User: The target is a DUF2442 domain-containing protein from Spirochaetales.

Target sequence: MNFSKENAKAKSVWFDDYNMWISLIDGRQLSVPKSYFPSFENASQSDLQNYELSGNGIGIHWDSLDEDLYVPNLLMQDTSVSDEKKRA

Starting minibinder: QSTAERIREFFRALLKREVRRALERIKRGEIKDKEEGIRTVKRRSDEWHERIKRNFPPENPELHDRIFLEEREEQAKKILRAV

Expert: Every structure and binding outcome here is predicted rather than measured.

User: The first candidate has Q1Y and F56Q. The binder's Q1 grazes target E6, and its loop residue F56 rests against target Y36, F37, L69, N73, L74 and Q77. Would the complex be more or less stable?

Expert: About equally stable in the prediction, so the start remains the parent. Y1 still grazes target E6. Q56 keeps contact with target L69, N73 and L74 and adds hydrogen bonds to the backbone of D68 and Y70, which may offset the lost aromatic packing.

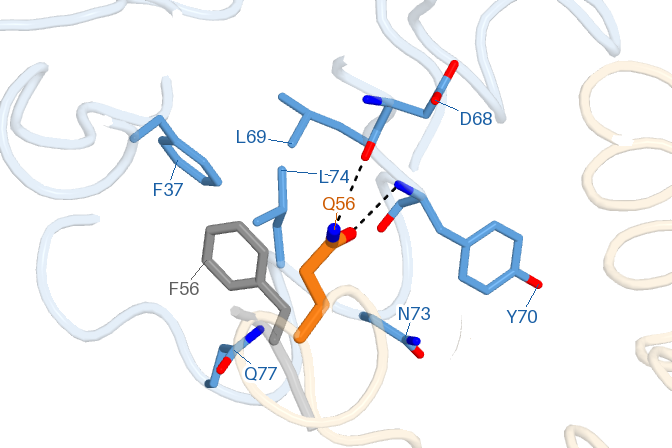
F56Q, old side chain gray and new orange, with target residues including D68, L69, Y70 and L74 in blue. These views use one predicted model apiece and draw its polar contacts as dashes; some don't hold up in repeat predictions, and the text doesn't count them.

User: Consider R17K with F56Y. R17, on binder helix 1, forms salt bridges with target D63 and D68, and F56 fills the patch around target F37. Beneficial, detrimental or neutral?

Expert: Predicted to be detrimental. No reliable pose emerges, so the cause is uncertain. Lysine's shorter reach or tyrosine's added hydroxyl could be responsible.

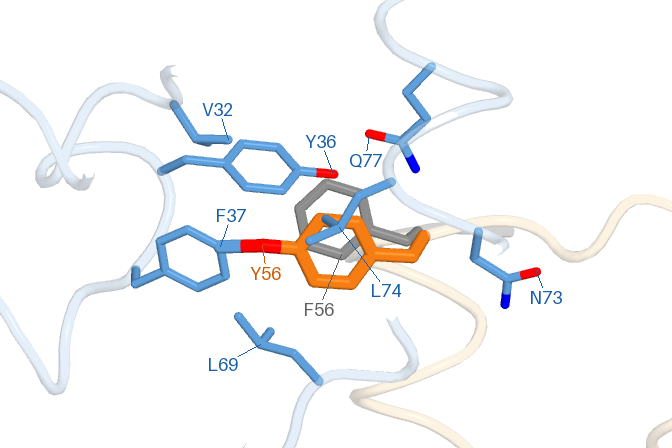
F56Y among target Y36, F37, L69, N73 and L74.

User: Take T3E and H64F. On binder helix 1, T3 brushes target K5 and Y70, while H64 on helix 3 lies against that same tyrosine. Could these changes cost some grip?

Expert: No, the predicted grip tightens greatly, and this becomes the parent. E3 forms a salt bridge with target K5, and F64 packs against target Y70. Charge pairing and a more hydrophobic ring may both help, though their effects cannot be separated. Binder R17 also trades its bridges to target D63 and D68 for one to E52.

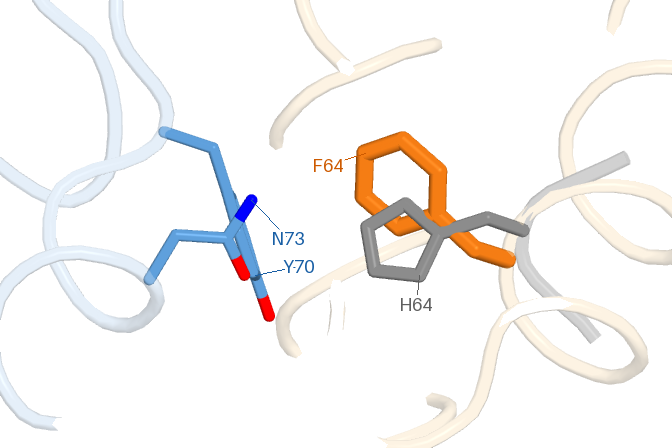
H64F beside target Y70 and N73.

User: R51, on binder helix 2, pairs with target D66 and E67 and hydrogen-bonds to the D66 backbone. F56 occupies its hydrophobic patch. Is R51H with F56W a downgrade from the parent?

Expert: Yes, a large predicted downgrade. H51 hydrogen-bonds to target E67 but loses the salt bridges, while W56 gains target V32 and Q77 and loses L69. A mostly neutral histidine probably suits the acidic strand poorly, and tryptophan may be too bulky.

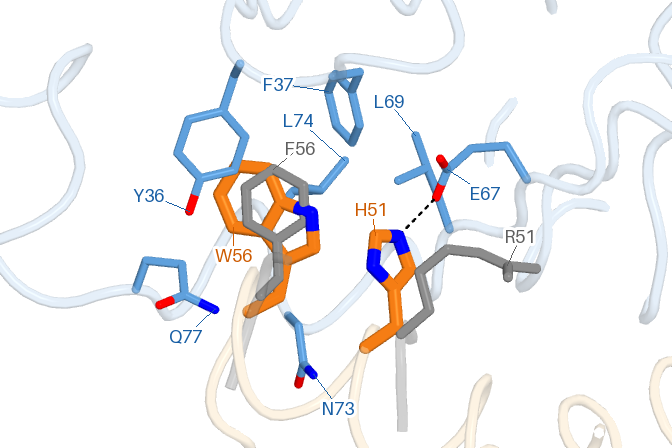
F56W and R51H with target Y36, F37, E67, L69 and N73.

User: What is the expected outcome of R17T with R21E? On binder helix 1, R17 pairs with target E52 and leans on H61, and R21 pairs with target D63.

Expert: Binding is expected to be greatly diminished. The binder cannot be placed with confidence, but removing positive charges and adding a negative one plausibly works against this acidic surface.

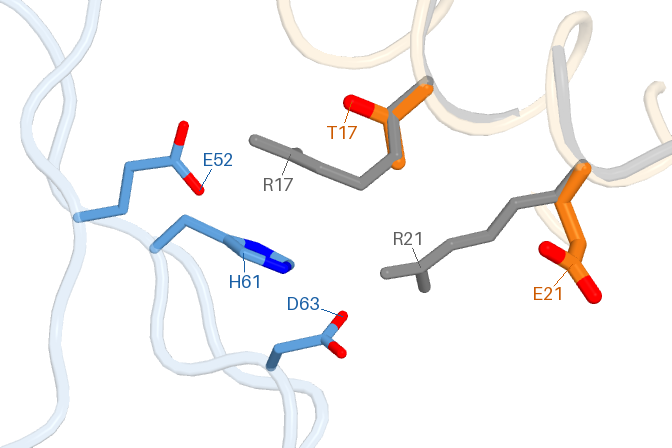
R17T and R21E overlaid on the parent's pose, near target E52, H61 and D63.

User: L14, on binder helix 1, sits against target D68, and the binder's loop residue P57 skims target N73. With L14N and P57T, would the complex be more or less stable?

Expert: Much less stable, as modelled. N14 hardly reaches target D68, T57 makes no lasting contact, and binder F56 loses target Y36 and F37. Either the loss of leucine's packing or a loop loosened without proline could explain it.

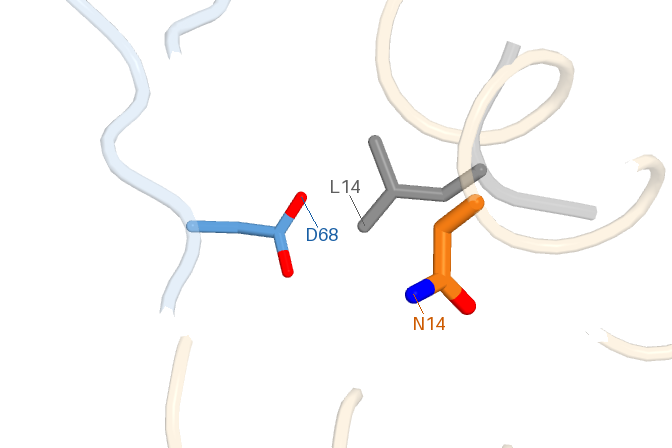
L14N next to target D68.

User: How would you label R6W with R51N: beneficial, detrimental or neutral? R6, on binder helix 1, lies along target K5 and I58, and binder R51 bridges to target D66 and E67.

Expert: Strongly detrimental in the prediction. The binder shifts, with W6 spreading over target E6, K9, G55, N56 and I58. N51 leaves the acidic strand to hydrogen-bond with target N73 and touch R87. The broader tryptophan contact apparently cannot make up for the shift and the lost charge pairs.

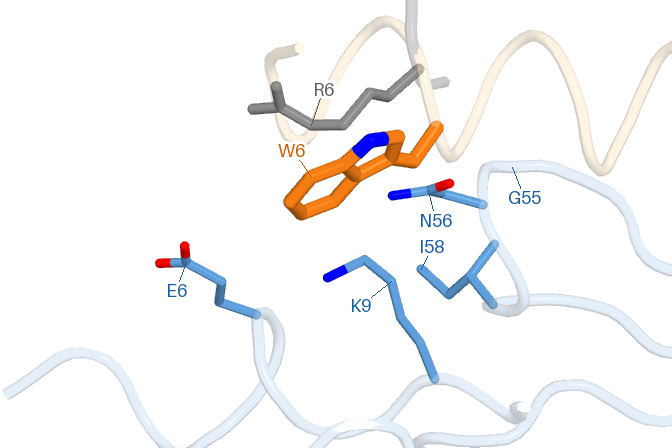
R6W with target E6, K9, G55, N56 and I58, the parent overlaid on the new pose.

User: On binder helix 1, E9 lightly touches target G55 and I58, and F10 nestles against target G59, L69 and Y70. Could E9M with F10R cost the binder some grip?

Expert: Yes, the predicted grip loosens sharply, and no dependable pose remains. A likely reason is that charged arginine fits poorly where the phenyl ring was tucked, although E9M may contribute.

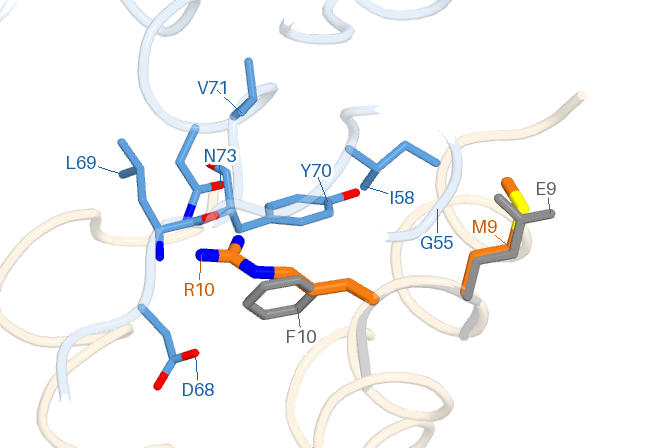
F10R and E9M overlaid on the parent's pose, near target G55, I58, L69 and Y70.

User: N55, on binder helix 2, touches target F37 and hydrogen-bonds to E67. The binder's loop residue E59 pairs with target K5 and touches M76. Should N55D with E59D count as a downgrade?

Expert: Yes, the computed drop is large. D55 contacts target Y36 instead, including through a backbone hydrogen bond. D59 keeps the bridge to target K5 but loses M76. An acid at binder position 55 may be repelled by target E67, and the shorter side chain at 59 may pack less well.

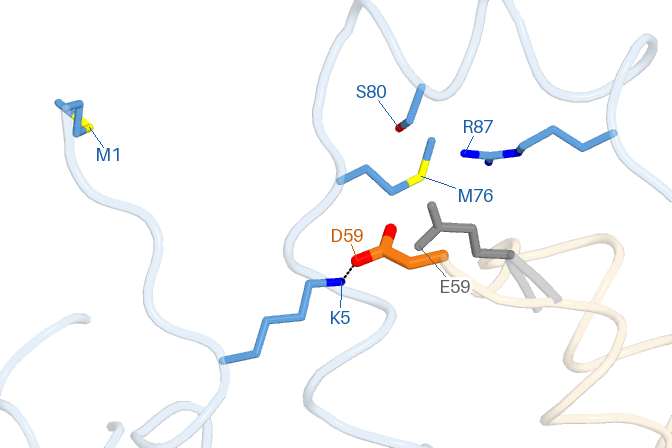
E59D with target residues including K5 and M76.

User: What should we expect from R17T with R44H? Binder R17 contacts target E52 and H61, and R44, on binder helix 2, forms a salt bridge with target D66.

Expert: Diminished binding is predicted. Neither new residue holds a steady contact with the target. Both positions probably benefit from a long, positive side chain that can reach the target's acids.

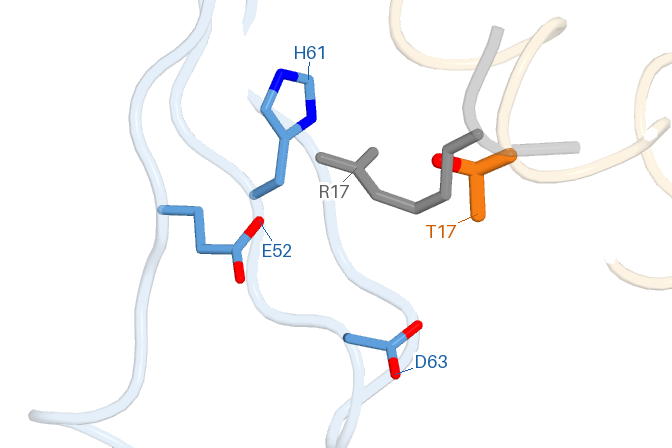
R17T near target E52, H61 and D63.

User: Suppose N55L and E59V go in, where binder N55 meets target F37 and E67, and binder E59 meets target K5 and M76. Is the complex more or less stable?

Expert: Less stable, by prediction. L55 still touches target F37 and V59 still touches target M76, but the hydrogen bond to E67 and the bridge to K5 disappear. Hydrophobic contact alone seems not to replace them.

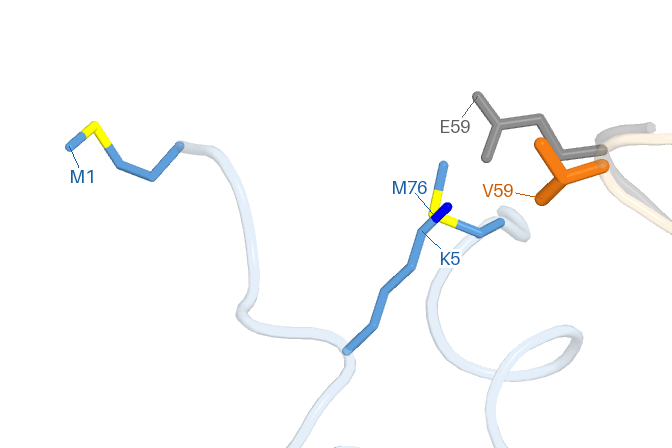
E59V near target M1, K5 and M76.

User: Choose beneficial, detrimental or neutral for E9R with E59D. Binder E9 grazes target G55 and I58, and binder E59 contacts target K5 and M76.

Expert: Detrimental, as computed. R9 settles against target G55, and D59 retains both the bridge to target K5 and the contact with M76. These contacts do not explain the decline.

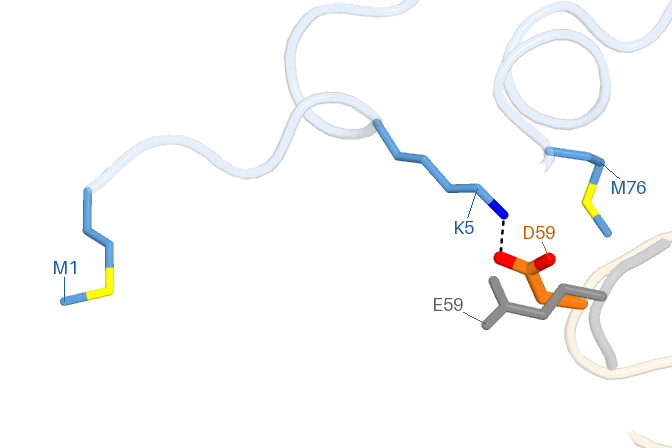
E59D beside target M1, K5 and M76.

User: I7, on binder helix 1, rests on target Y70, and W48, on helix 2, only brushes target D68. Could I7V with W48K cost some grip?

Expert: No, the modelled grip tightens, making this the new parent. V7 stays against target Y70, while K48 forms salt bridges with target D66 and D68 and hydrogen-bonds to the D66 backbone. Adding positive charge at this acidic strand is a plausible reason, though neither change appears alone.

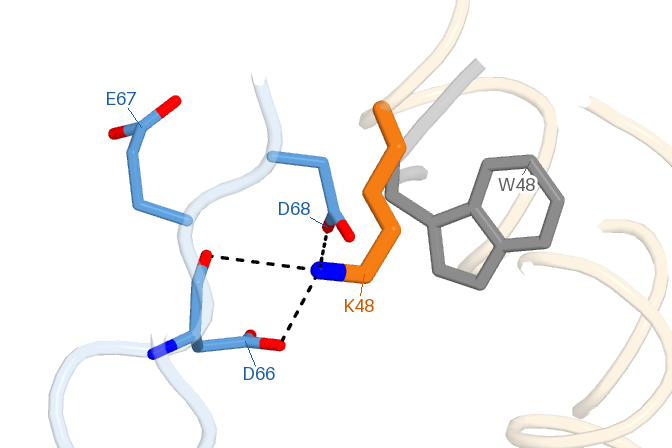
W48K with target D66, E67 and D68.

User: Is F10D with N55S a downgrade from this parent? Binder F10 packs against target G59, L69 and Y70, and binder N55 now just skims target Y36, F37 and E67.

Expert: Yes, a steep predicted downgrade, with no trustworthy pose. Candidates with either charge at binder position 10 fare badly, which suggests a need for nonpolar packing there, although each carries another change.

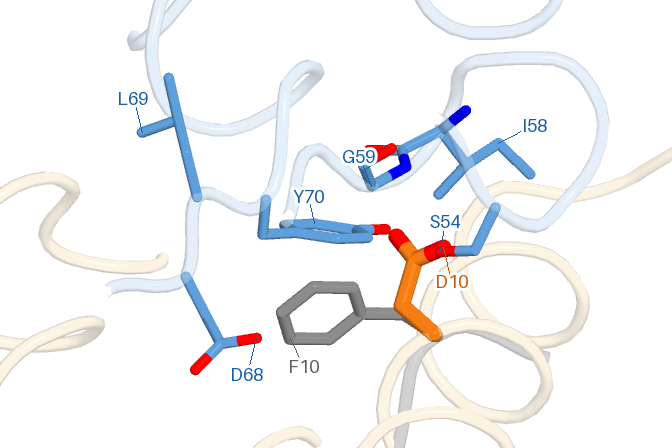
F10D overlaid on the parent's pose, near target G59, D68, L69 and Y70.

User: What is the likely outcome of Q1K with L14R? Binder Q1 brushes target E6, K9 and I58, and binder L14 lies against target D68.

Expert: Much weaker binding is predicted. K1 grazes target E6, and R14 touches target D68 without forming a salt bridge. Binder R17 loses its hydrogen bond to target H61, so the new arginine may disturb this neighbour, but the contacts hardly account for so large a drop.

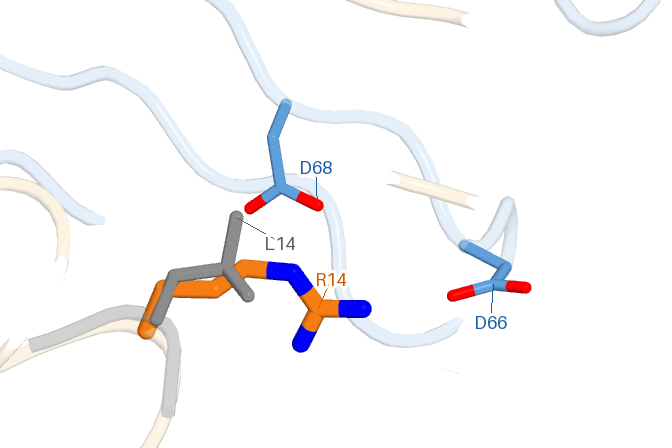
L14R beside target D66 and D68.

User: Binder E9 now rests on target G55, and binder R17 hydrogen-bonds to target H61 and pairs with D68. Would E9R with R17E make the complex more or less stable?

Expert: Less stable in the model. R9 keeps the contact with target G55, but E17 loses the arginine's partners and sits near target D63. Repulsion between these acids probably contributes.

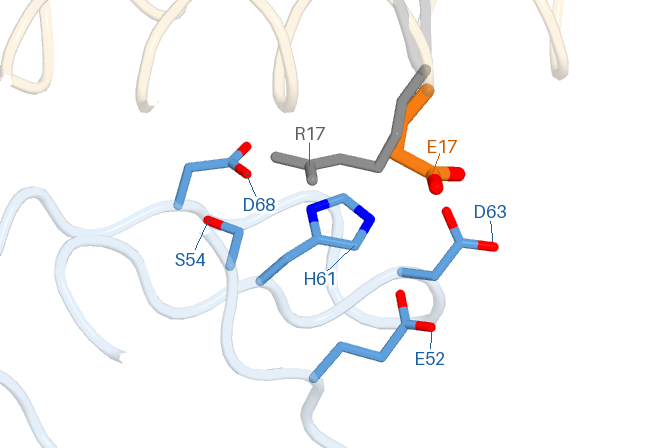
R17E among target E52, H61, D63 and D68.

User: Binder R44 pairs with target D66, and binder F56 contacts target V32, Y36, F37, L69, N73 and L74. Is R44G with F56D beneficial, detrimental or neutral?

Expert: The prediction is detrimental. The pose moves, G44 has no stable contact, and D56 rests only on target N73 and M76. Aspartate probably suits the hydrophobic patch poorly, while glycine gives up a salt bridge and may weaken helix 2.

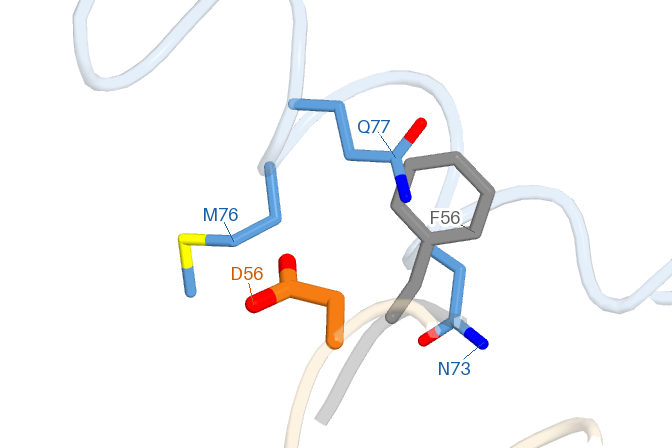
F56D with target N73, M76 and Q77, the parent overlaid on the new pose.

User: Which design ranks best overall?

Expert: The one carrying T3E, I7V, W48K and H64F, which has a confidently modelled interface and is predicted to bind far better than the start.

Its sequence: QSEAERVREFFRALLKREVRRALERIKRGEIKDKEEGIRTVKRRSDEKHERIKRNFPPENPELFDRIFLEEREEQAKKILRAV

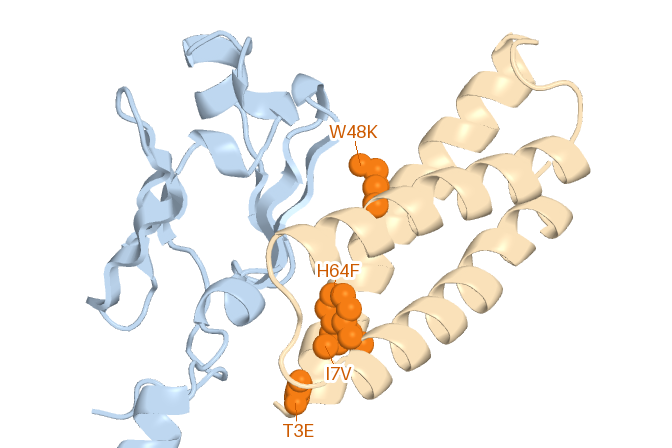
The whole complex, target pale blue and binder pale orange, with side chains that differ from the start as orange spheres.

User: What does this target want from a binder?

Expert: The predictions favor hydrophobic packing bordered by matching charges, though the changes come in pairs, so each position's preference is an inference.

Binder F10 covers target G59, L69 and Y70, with nonpolar V7 and F64 also meeting that tyrosine. Binder F56 fills the patch around target F37 and L74, where glutamine appears tolerable too. Leucine is favored at binder position 14.

Long, positive side chains at binder positions 17, 21, 44, 48 and 51 suit the target's acidic stretch from D63 to D68. Glutamates at binder positions 3 and 59 pair with target K5.

The predictions argue against a charge at binder position 10, asparagine or arginine at 14, and tyrosine, tryptophan or aspartate at 56. They also disfavor short or negative side chains in place of the arginines facing the target's acids.